# Minibinder mutants against Marivita acetolactate synthase

The target was acetolactate synthase from Marivita, possibly a single domain of it.

Target sequence: MMLALPVFASEPLDVPSGQPVTFHEMLWDRPGNGLVYRFRFVTPEIGQDGREYEDVEIDMHHLCETFAIPRLSPDVGPQPNQIVISFSQEETEFGVATEDVTQFFEAYRVEDETCILEFF

Starting binder sequence: NRRLEAIRKKLEEYAELAGDEDISKEMIAYIEEQVMVIEFLIKRLKRIAKPEDEEEIEILESEVEILIDEYFEKLKRLQ

Computed backbone of the complex, before any changes:
């Protein structure tokens, strides 16, 4: 497991919807023959009016291509099978279901520096 | 549907890891996170599903419930 390193500016990231987004952590796991990278973000506005999943899913795709792909480590092994983007209203502990906090997830596969929906 | 099959295959991969007697606390956290991801994606599929996909989505939802129950029971035995 790699330690999550903050982006040196903890300022909001620019995303298409204009919502505030800050990076929380990156992790990865190898559940079989594949490598899964997980990028977790804090997005306090999700779940509110104008910030439902359908309004911000474009932000997840944007972050997958502009934030996640450049940070994939060549030293970890072959290109990952999957990138998972998570949005959370506030910081949550990884792997712990936090009932009072809205979270959104999306999974992508990577082809030629492009993120393609894995499960859709 | 290929998308639903991809979800099913991923669930099977994590279910096999959950059955490993030597599972680490770190891997437990990854499995629980992935279960949350898959539950969310299934709920989303149900919201936008076309009528022809409903039966397949219900089957997938039932499979997820079964895996969660099995995982919970395995955790009780380890603790």
């Amino acid at each position: 497991m790699m330690l999550a390193l903050p982006v040196f500016a903890s300022e909001p990231l620019d995303v298409p919807s204009g919502q505030p987004v800050t990076f929380h952590e990156m992790l990865w796991d190898r559940p079989g023959n594949g490598l899964v990278y997980r990028f977790r973000f804090v997005t306090p506005e999700i779940g509110q009016d104008g910030r439902e999943y359908e309004d911000v899913e474009i932000d997840m795709h944007h972050l997958c291509e502009t934030f996640a792909i450049p940070r994939l480590s060549p030293d970890v092994g072959p290109q990952p099978n999957q990138i998972v983007i998570s949005f959370s209203q506030e910081e949550t502990e990884f792997g712990v279901a936090t009932e009072d906090v809205t979270q959104f997830f999306e999974a992508y596969r990577v082809e030629d520096e492009t993120c393609i929906l894995e499960f859709f | 549907n290929r998308r639903l099959e991809a979800i099913r295959k991923k669930l099977e991969e994590y279910a096999e890891l959950a059955g490993d007697e030597d599972i680490s606390k770190e891997m437990i956290a990854y499995i629980e996170e992935q279960v949350m991801v898959i539950e969310f994606l299934i709920k989303r599929l149900k919201r936008i599903a076309k009528p022809e996909d409903e039966e397949e989505i219900e089957i997938l939802e039932s499979e997820v419930e079964i895996l969660i129950d099995e995982y919970f029971e395995k955790l009780k035995r380890l603790q």

All structures and binding outcomes here came from computational prediction, and none was measured.

## 1. Glutamate 33 to glycine

The starting binder served as the first template. Its Glu33, in helix 2, packed against target Phe94 and hydrogen-bonded to the backbone of target Gly95. With glycine there, predicted affinity decreased sharply. The mutant had no reliable binding pose, probably because glycine offers neither packing surface nor a side-chain hydrogen bond.

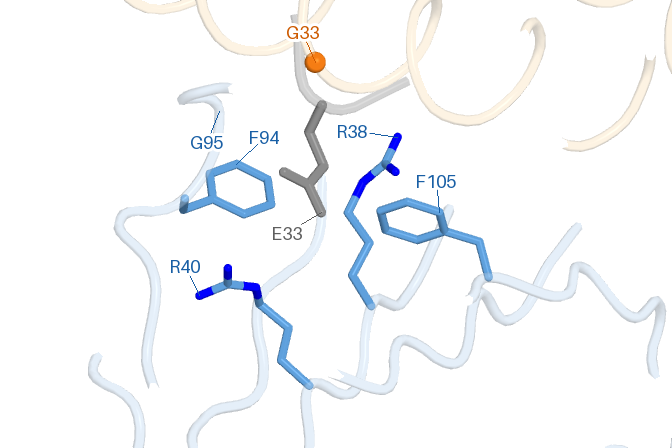
Glutamate 33 to glycine overlaid on the template's pose, with the old side chain gray, the new residue orange and target residues, including Phe94 and Gly95, blue. These views use one predicted model apiece and draw its polar contacts as dashes; the text goes by what most predictions agree on, which may be fewer bonds.

## 2. Glutamate 33 to methionine

Methionine replaced the same binder glutamate beside target Phe94 and Gly95. A large decrease in predicted affinity followed, and the binder could not be placed with confidence. Methionine is long enough to pack but lacks the carboxylate, suggesting that bulk alone was insufficient.

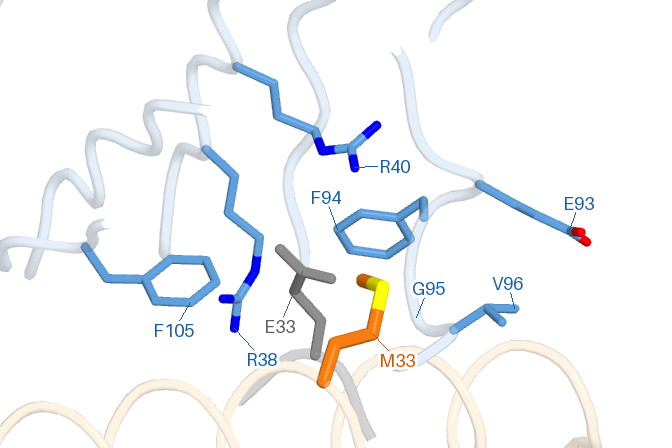
Glutamate 33 to methionine overlaid on the template's pose, near target Arg38, Phe94 and Gly95.

## 3. Alanine 29 to glutamine

Binder Ala29, in helix 2, rested against target Phe94. Changing it to glutamine increased predicted affinity, and this mutant became the template. Gln29 kept the packing and added a hydrogen bond to the Phe94 backbone, which likely anchored the helix to this target loop. Binder Glu33 also reached target Arg38, although helix 1 lost some contact with target Phe119 and Pro31.

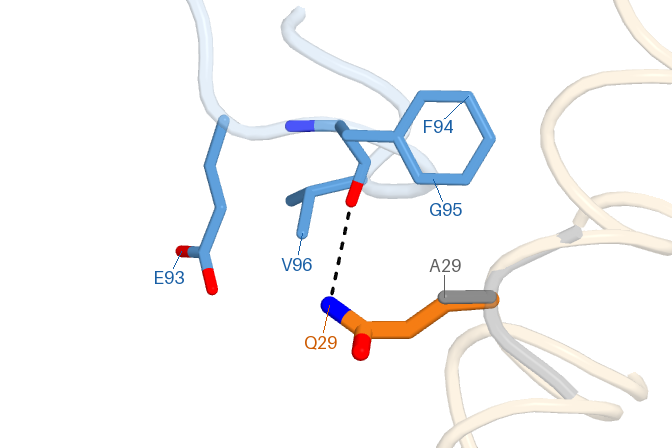
Alanine 29 to glutamine beside target Glu93, Phe94, Gly95 and Val96.

## 4. Glutamate 33 to aspartate

Binder Glu33 now packed against target Arg38 and Phe94, formed a salt bridge with target Arg40 and bonded to the Gly95 backbone. Aspartate decreased predicted affinity steeply, leaving no dependable pose. It retains the charge but is a methylene shorter, so its carboxylate may have fallen short of these partners.

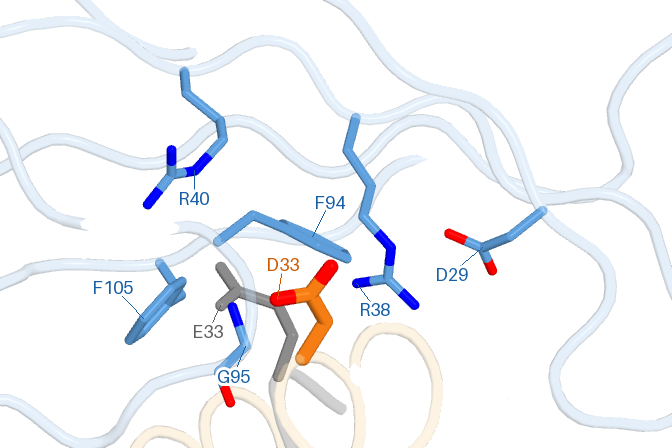
Glutamate 33 to aspartate overlaid on the template's pose, among target Arg38, Arg40, Phe94 and Gly95.

## 5. Arginine 3 to lysine

In helix 1, binder Arg3 lay against target Phe119. Predicted affinity increased with lysine, which was carried into the next template. Lys3 touched the same ring, so the local contact did not explain the gain. Elsewhere, binder Gln29, Glu33 and Phe40 picked up packing with target Gly95, Phe105 and Gln103, respectively, while Glu33 lost its arginine contacts.

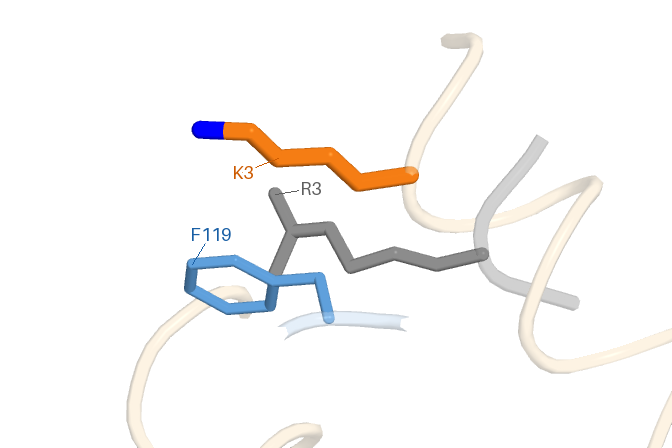
Arginine 3 to lysine next to target Phe119.

## 6. Glutamate 33 to aspartate

In the updated template, binder Glu33 touched target Phe94 and Phe105 and still bonded to the Gly95 backbone. Aspartate again caused a large decrease in predicted affinity. No convincing pose emerged, suggesting that reach mattered even without a salt bridge to lose.

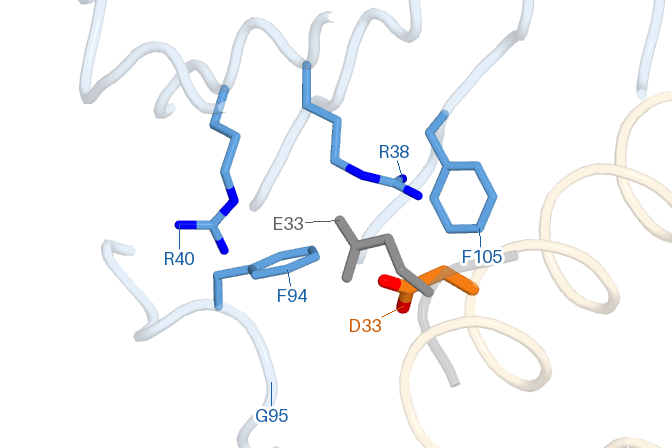
Glutamate 33 to aspartate near target Phe94, Gly95 and Phe105.

## 7. Glutamate 32 to glutamine

Binder Glu32, in helix 2, packed against target Gly95 and Ala97. The glutamine mutant showed a steep decrease in predicted affinity. Gln32 retained only Gly95, and binder Glu33, Phe40 and Lys43 lost packing, though Met36 and Arg44 gained some. The side chains are similar in shape, so charge may have mattered, but no lost salt bridge accounted for the result.

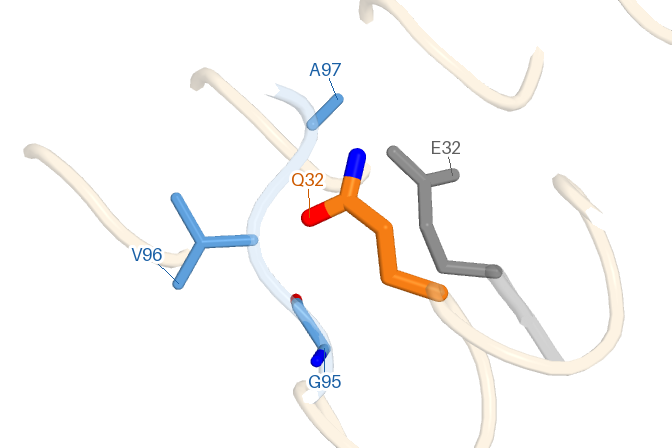
Glutamate 32 to glutamine beside target Gly95, Val96 and Ala97.

## 8. Lysine 3 to valine

Binder Lys3, which leaned on target Phe119, was mutated to valine. Predicted affinity decreased greatly, and the pose became uncertain. Arginine and lysine are both long, flexible and positive, whereas short, branched valine may have missed the ring or weakened the helix.

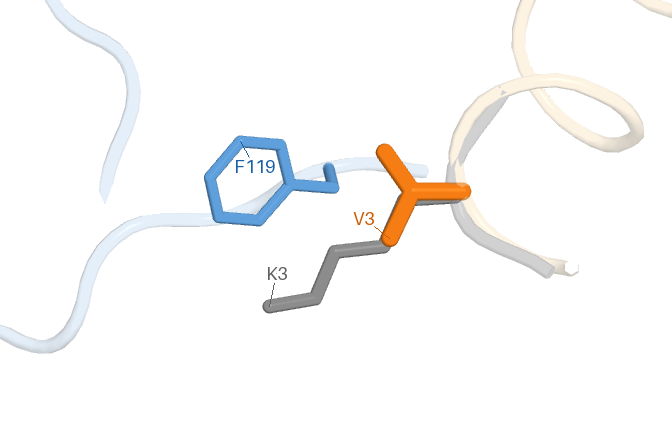
Lysine 3 to valine overlaid on the template's pose, next to target Phe119.

## 9. Leucine 75 to alanine

Binder Leu75, in helix 3, only grazed target Gly95 and Val96. Alanine produced a large decrease in predicted affinity. Ala75 made no lasting target contact, and binder Gln29 lost its hold on target Phe94, while binder Gln34 and Val37 gained contact with target Phe120. Leucine may have supported the helical bundle and thereby positioned helix 2.

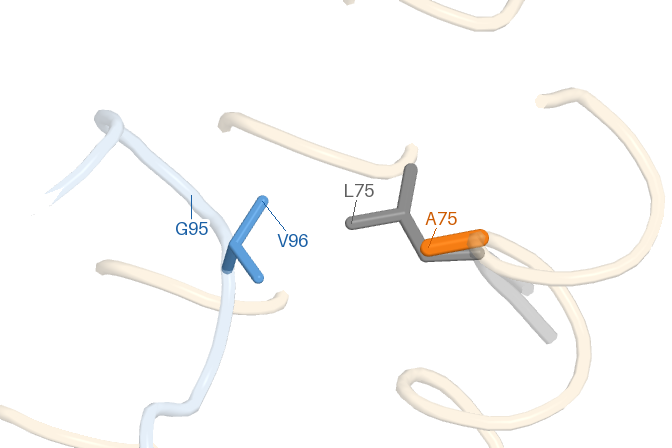
Leucine 75 to alanine near target Gly95 and Val96.

## 10. Arginine 44 to threonine

Binder Arg44, in helix 2, formed salt bridges with target Glu57 and Glu106, hydrogen-bonded to target Tyr53 and packed against target Leu117 and Phe119. Threonine decreased predicted affinity sharply. The mutant lacked a reliable pose, presumably because a short, neutral side chain could neither reach nor complement the acidic patch.

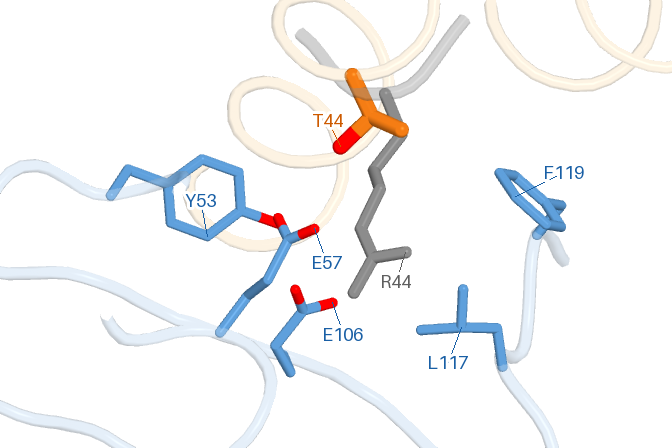
Arginine 44 to threonine overlaid on the template's pose, among target Tyr53, Glu57, Glu106, Leu117 and Phe119.

## 11. Phenylalanine 40 to threonine

Binder Phe40, in helix 2, packed against target Tyr53, Gln103, Phe104 and Phe105. With threonine, predicted affinity increased, and the mutant took over as template. Thr40 kept the aromatic neighbors and hydrogen-bonded to the Phe105 backbone. A small hydroxyl-bearing side chain probably suited this target strand better than a bulky ring.

The interface also shifted. Binder Glu33 left target Phe94 and formed a salt bridge with target Arg38, and the hydrogen bond from binder Gln29 moved to the target's Gly95 backbone.

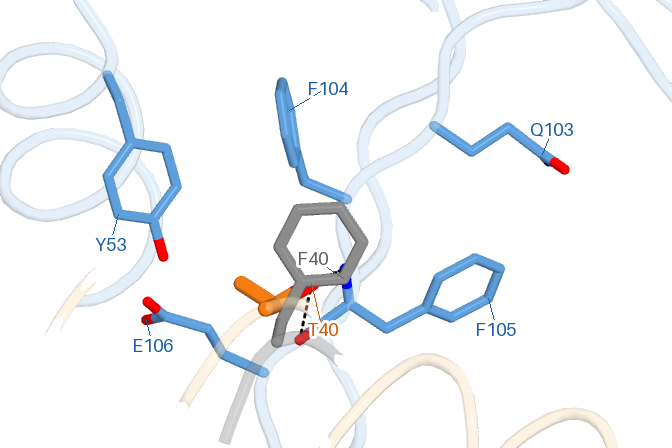
Phenylalanine 40 to threonine beside target Tyr53, Gln103, Phe104 and Phe105.

## 12. Threonine 40 to isoleucine

Binder Thr40 touched target Tyr53, Phe104 and Phe105 and bonded to the Phe105 backbone. Isoleucine brought a large decrease in predicted affinity, with no trustworthy pose. It shares threonine's branching but lacks the hydroxyl, and perhaps also lacked the broad aromatic surface that had let phenylalanine manage without one.

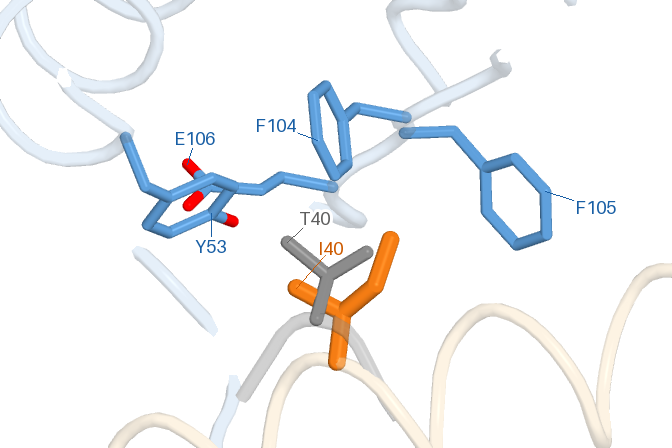
Threonine 40 to isoleucine near target Tyr53, Phe104, Phe105 and Glu106.

## 13. Glutamate 33 to glycine

Binder Glu33 now packed against target Arg38, Val84 and Phe105, with a salt bridge to Arg38. Predicted affinity decreased steeply with glycine. Gly33 had no persistent target contact, and binder Leu41 lost target Leu117. Removing both charge and packing was the likely cause, possibly compounded by glycine's tendency to loosen helices.

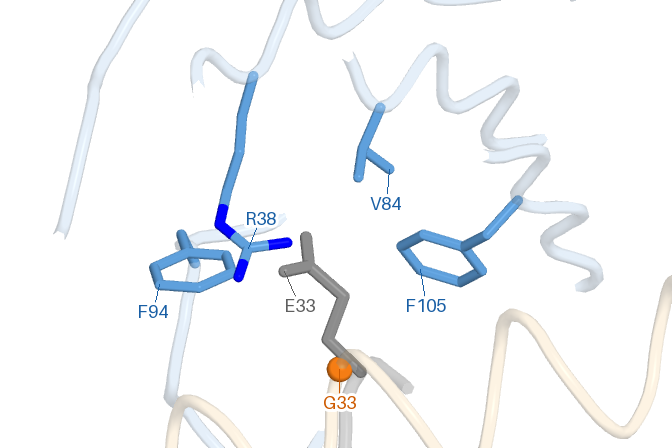
Glutamate 33 to glycine among target Arg38, Val84, Phe94 and Phe105.

## 14. Lysine 10 to valine

Binder Lys10, in helix 1, rested on target Phe120. The valine mutation decreased predicted affinity. Val10 still touched the ring, but binder Ala6 lost it and binder Leu41 lost target Leu117. The branched side chain may have disturbed how the helices sat against the target's C-terminal end.

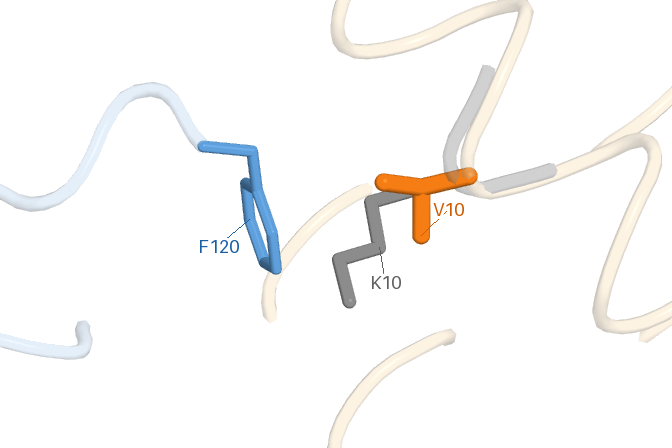
Lysine 10 to valine next to target Phe120.

## 15. Glutamate 33 to valine

Valine replaced binder Glu33, which paired with target Arg38 and packed against target Val84 and Phe105. Predicted affinity decreased, though less than with glycine. Val33 kept only Phe105, and binder Gln34 lost its hydrogen bond to target Gln82. The remaining hydrophobic contact probably compensated in part for the missing salt bridge.

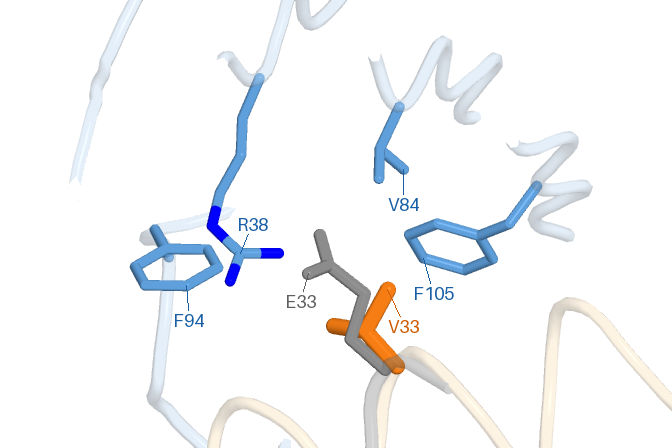
Glutamate 33 to valine near target Arg38, Val84, Phe94 and Phe105.

## 16. Methionine 36 to asparagine

Binder Met36, in helix 2, lay against target Phe105. For the asparagine mutant, predicted affinity decreased sharply, and no pose could be assigned confidently. A short polar amide was probably a poor substitute for a flexible hydrophobic chain against this ring.

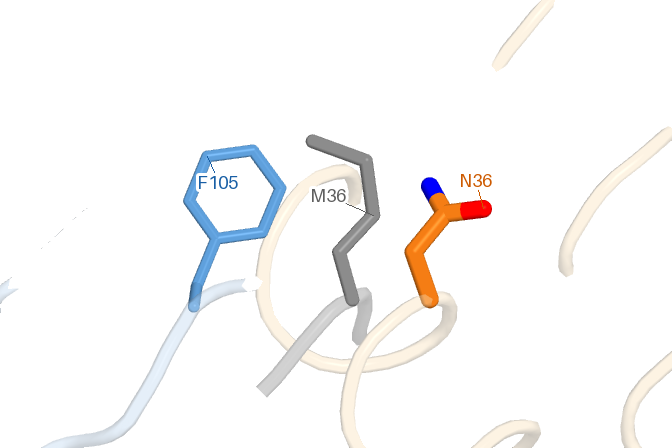
Methionine 36 to asparagine next to target Phe105.

## The final design and what the target favored

The best design was mutant 11, combining alanine 29 to glutamine, arginine 3 to lysine and phenylalanine 40 to threonine. Its predicted affinity was far above the starting binder's, and its interface was modelled with confidence.

Final binder sequence: NRKLEAIRKKLEEYAELAGDEDISKEMIQYIEEQVMVIETLIKRLKRIAKPEDEEEIEILESEVEILIDEYFEKLKRLQ

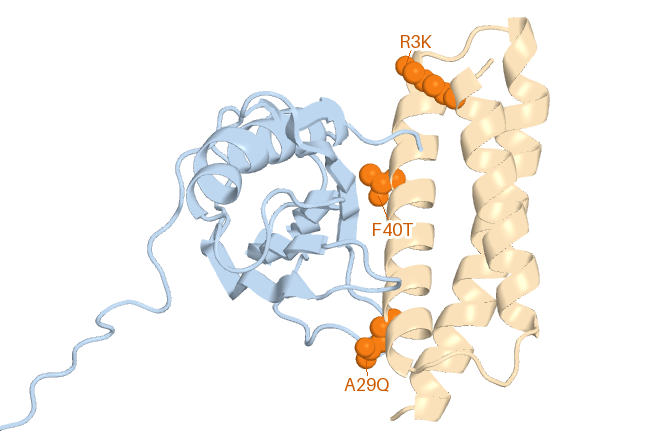
The final complex, with the target pale blue, the binder pale orange and side chains that differ from the start as orange spheres.

The predictions favored an interface carried by helix 2. Binder position 33 needed glutamate, apparently for both reach and charge, opposite target Arg38. Position 44 favored a long, positive arginine against target Glu57 and Glu106. Around target Phe105, the preferred residues were hydrophobic methionine at 36 and threonine at 40, where it bonded to the backbone. Glutamine at 29 similarly engaged the backbone of the target's Phe94–Gly95 loop.

Lysines at binder positions 3 and 10 suited target Phe119 and Phe120. Glu32 and Leu75 were worth retaining despite modest direct contact. Binder Val37 and Leu41 added hydrophobic packing, and Arg47 and Lys76 added salt bridges, but these were never mutated.

The predictions argued against shortening or neutralizing binder Glu33 or Arg44, neutralizing Glu32 and trimming Leu75. They also disfavored valine at 3 or 10, asparagine at 36 and isoleucine at 40.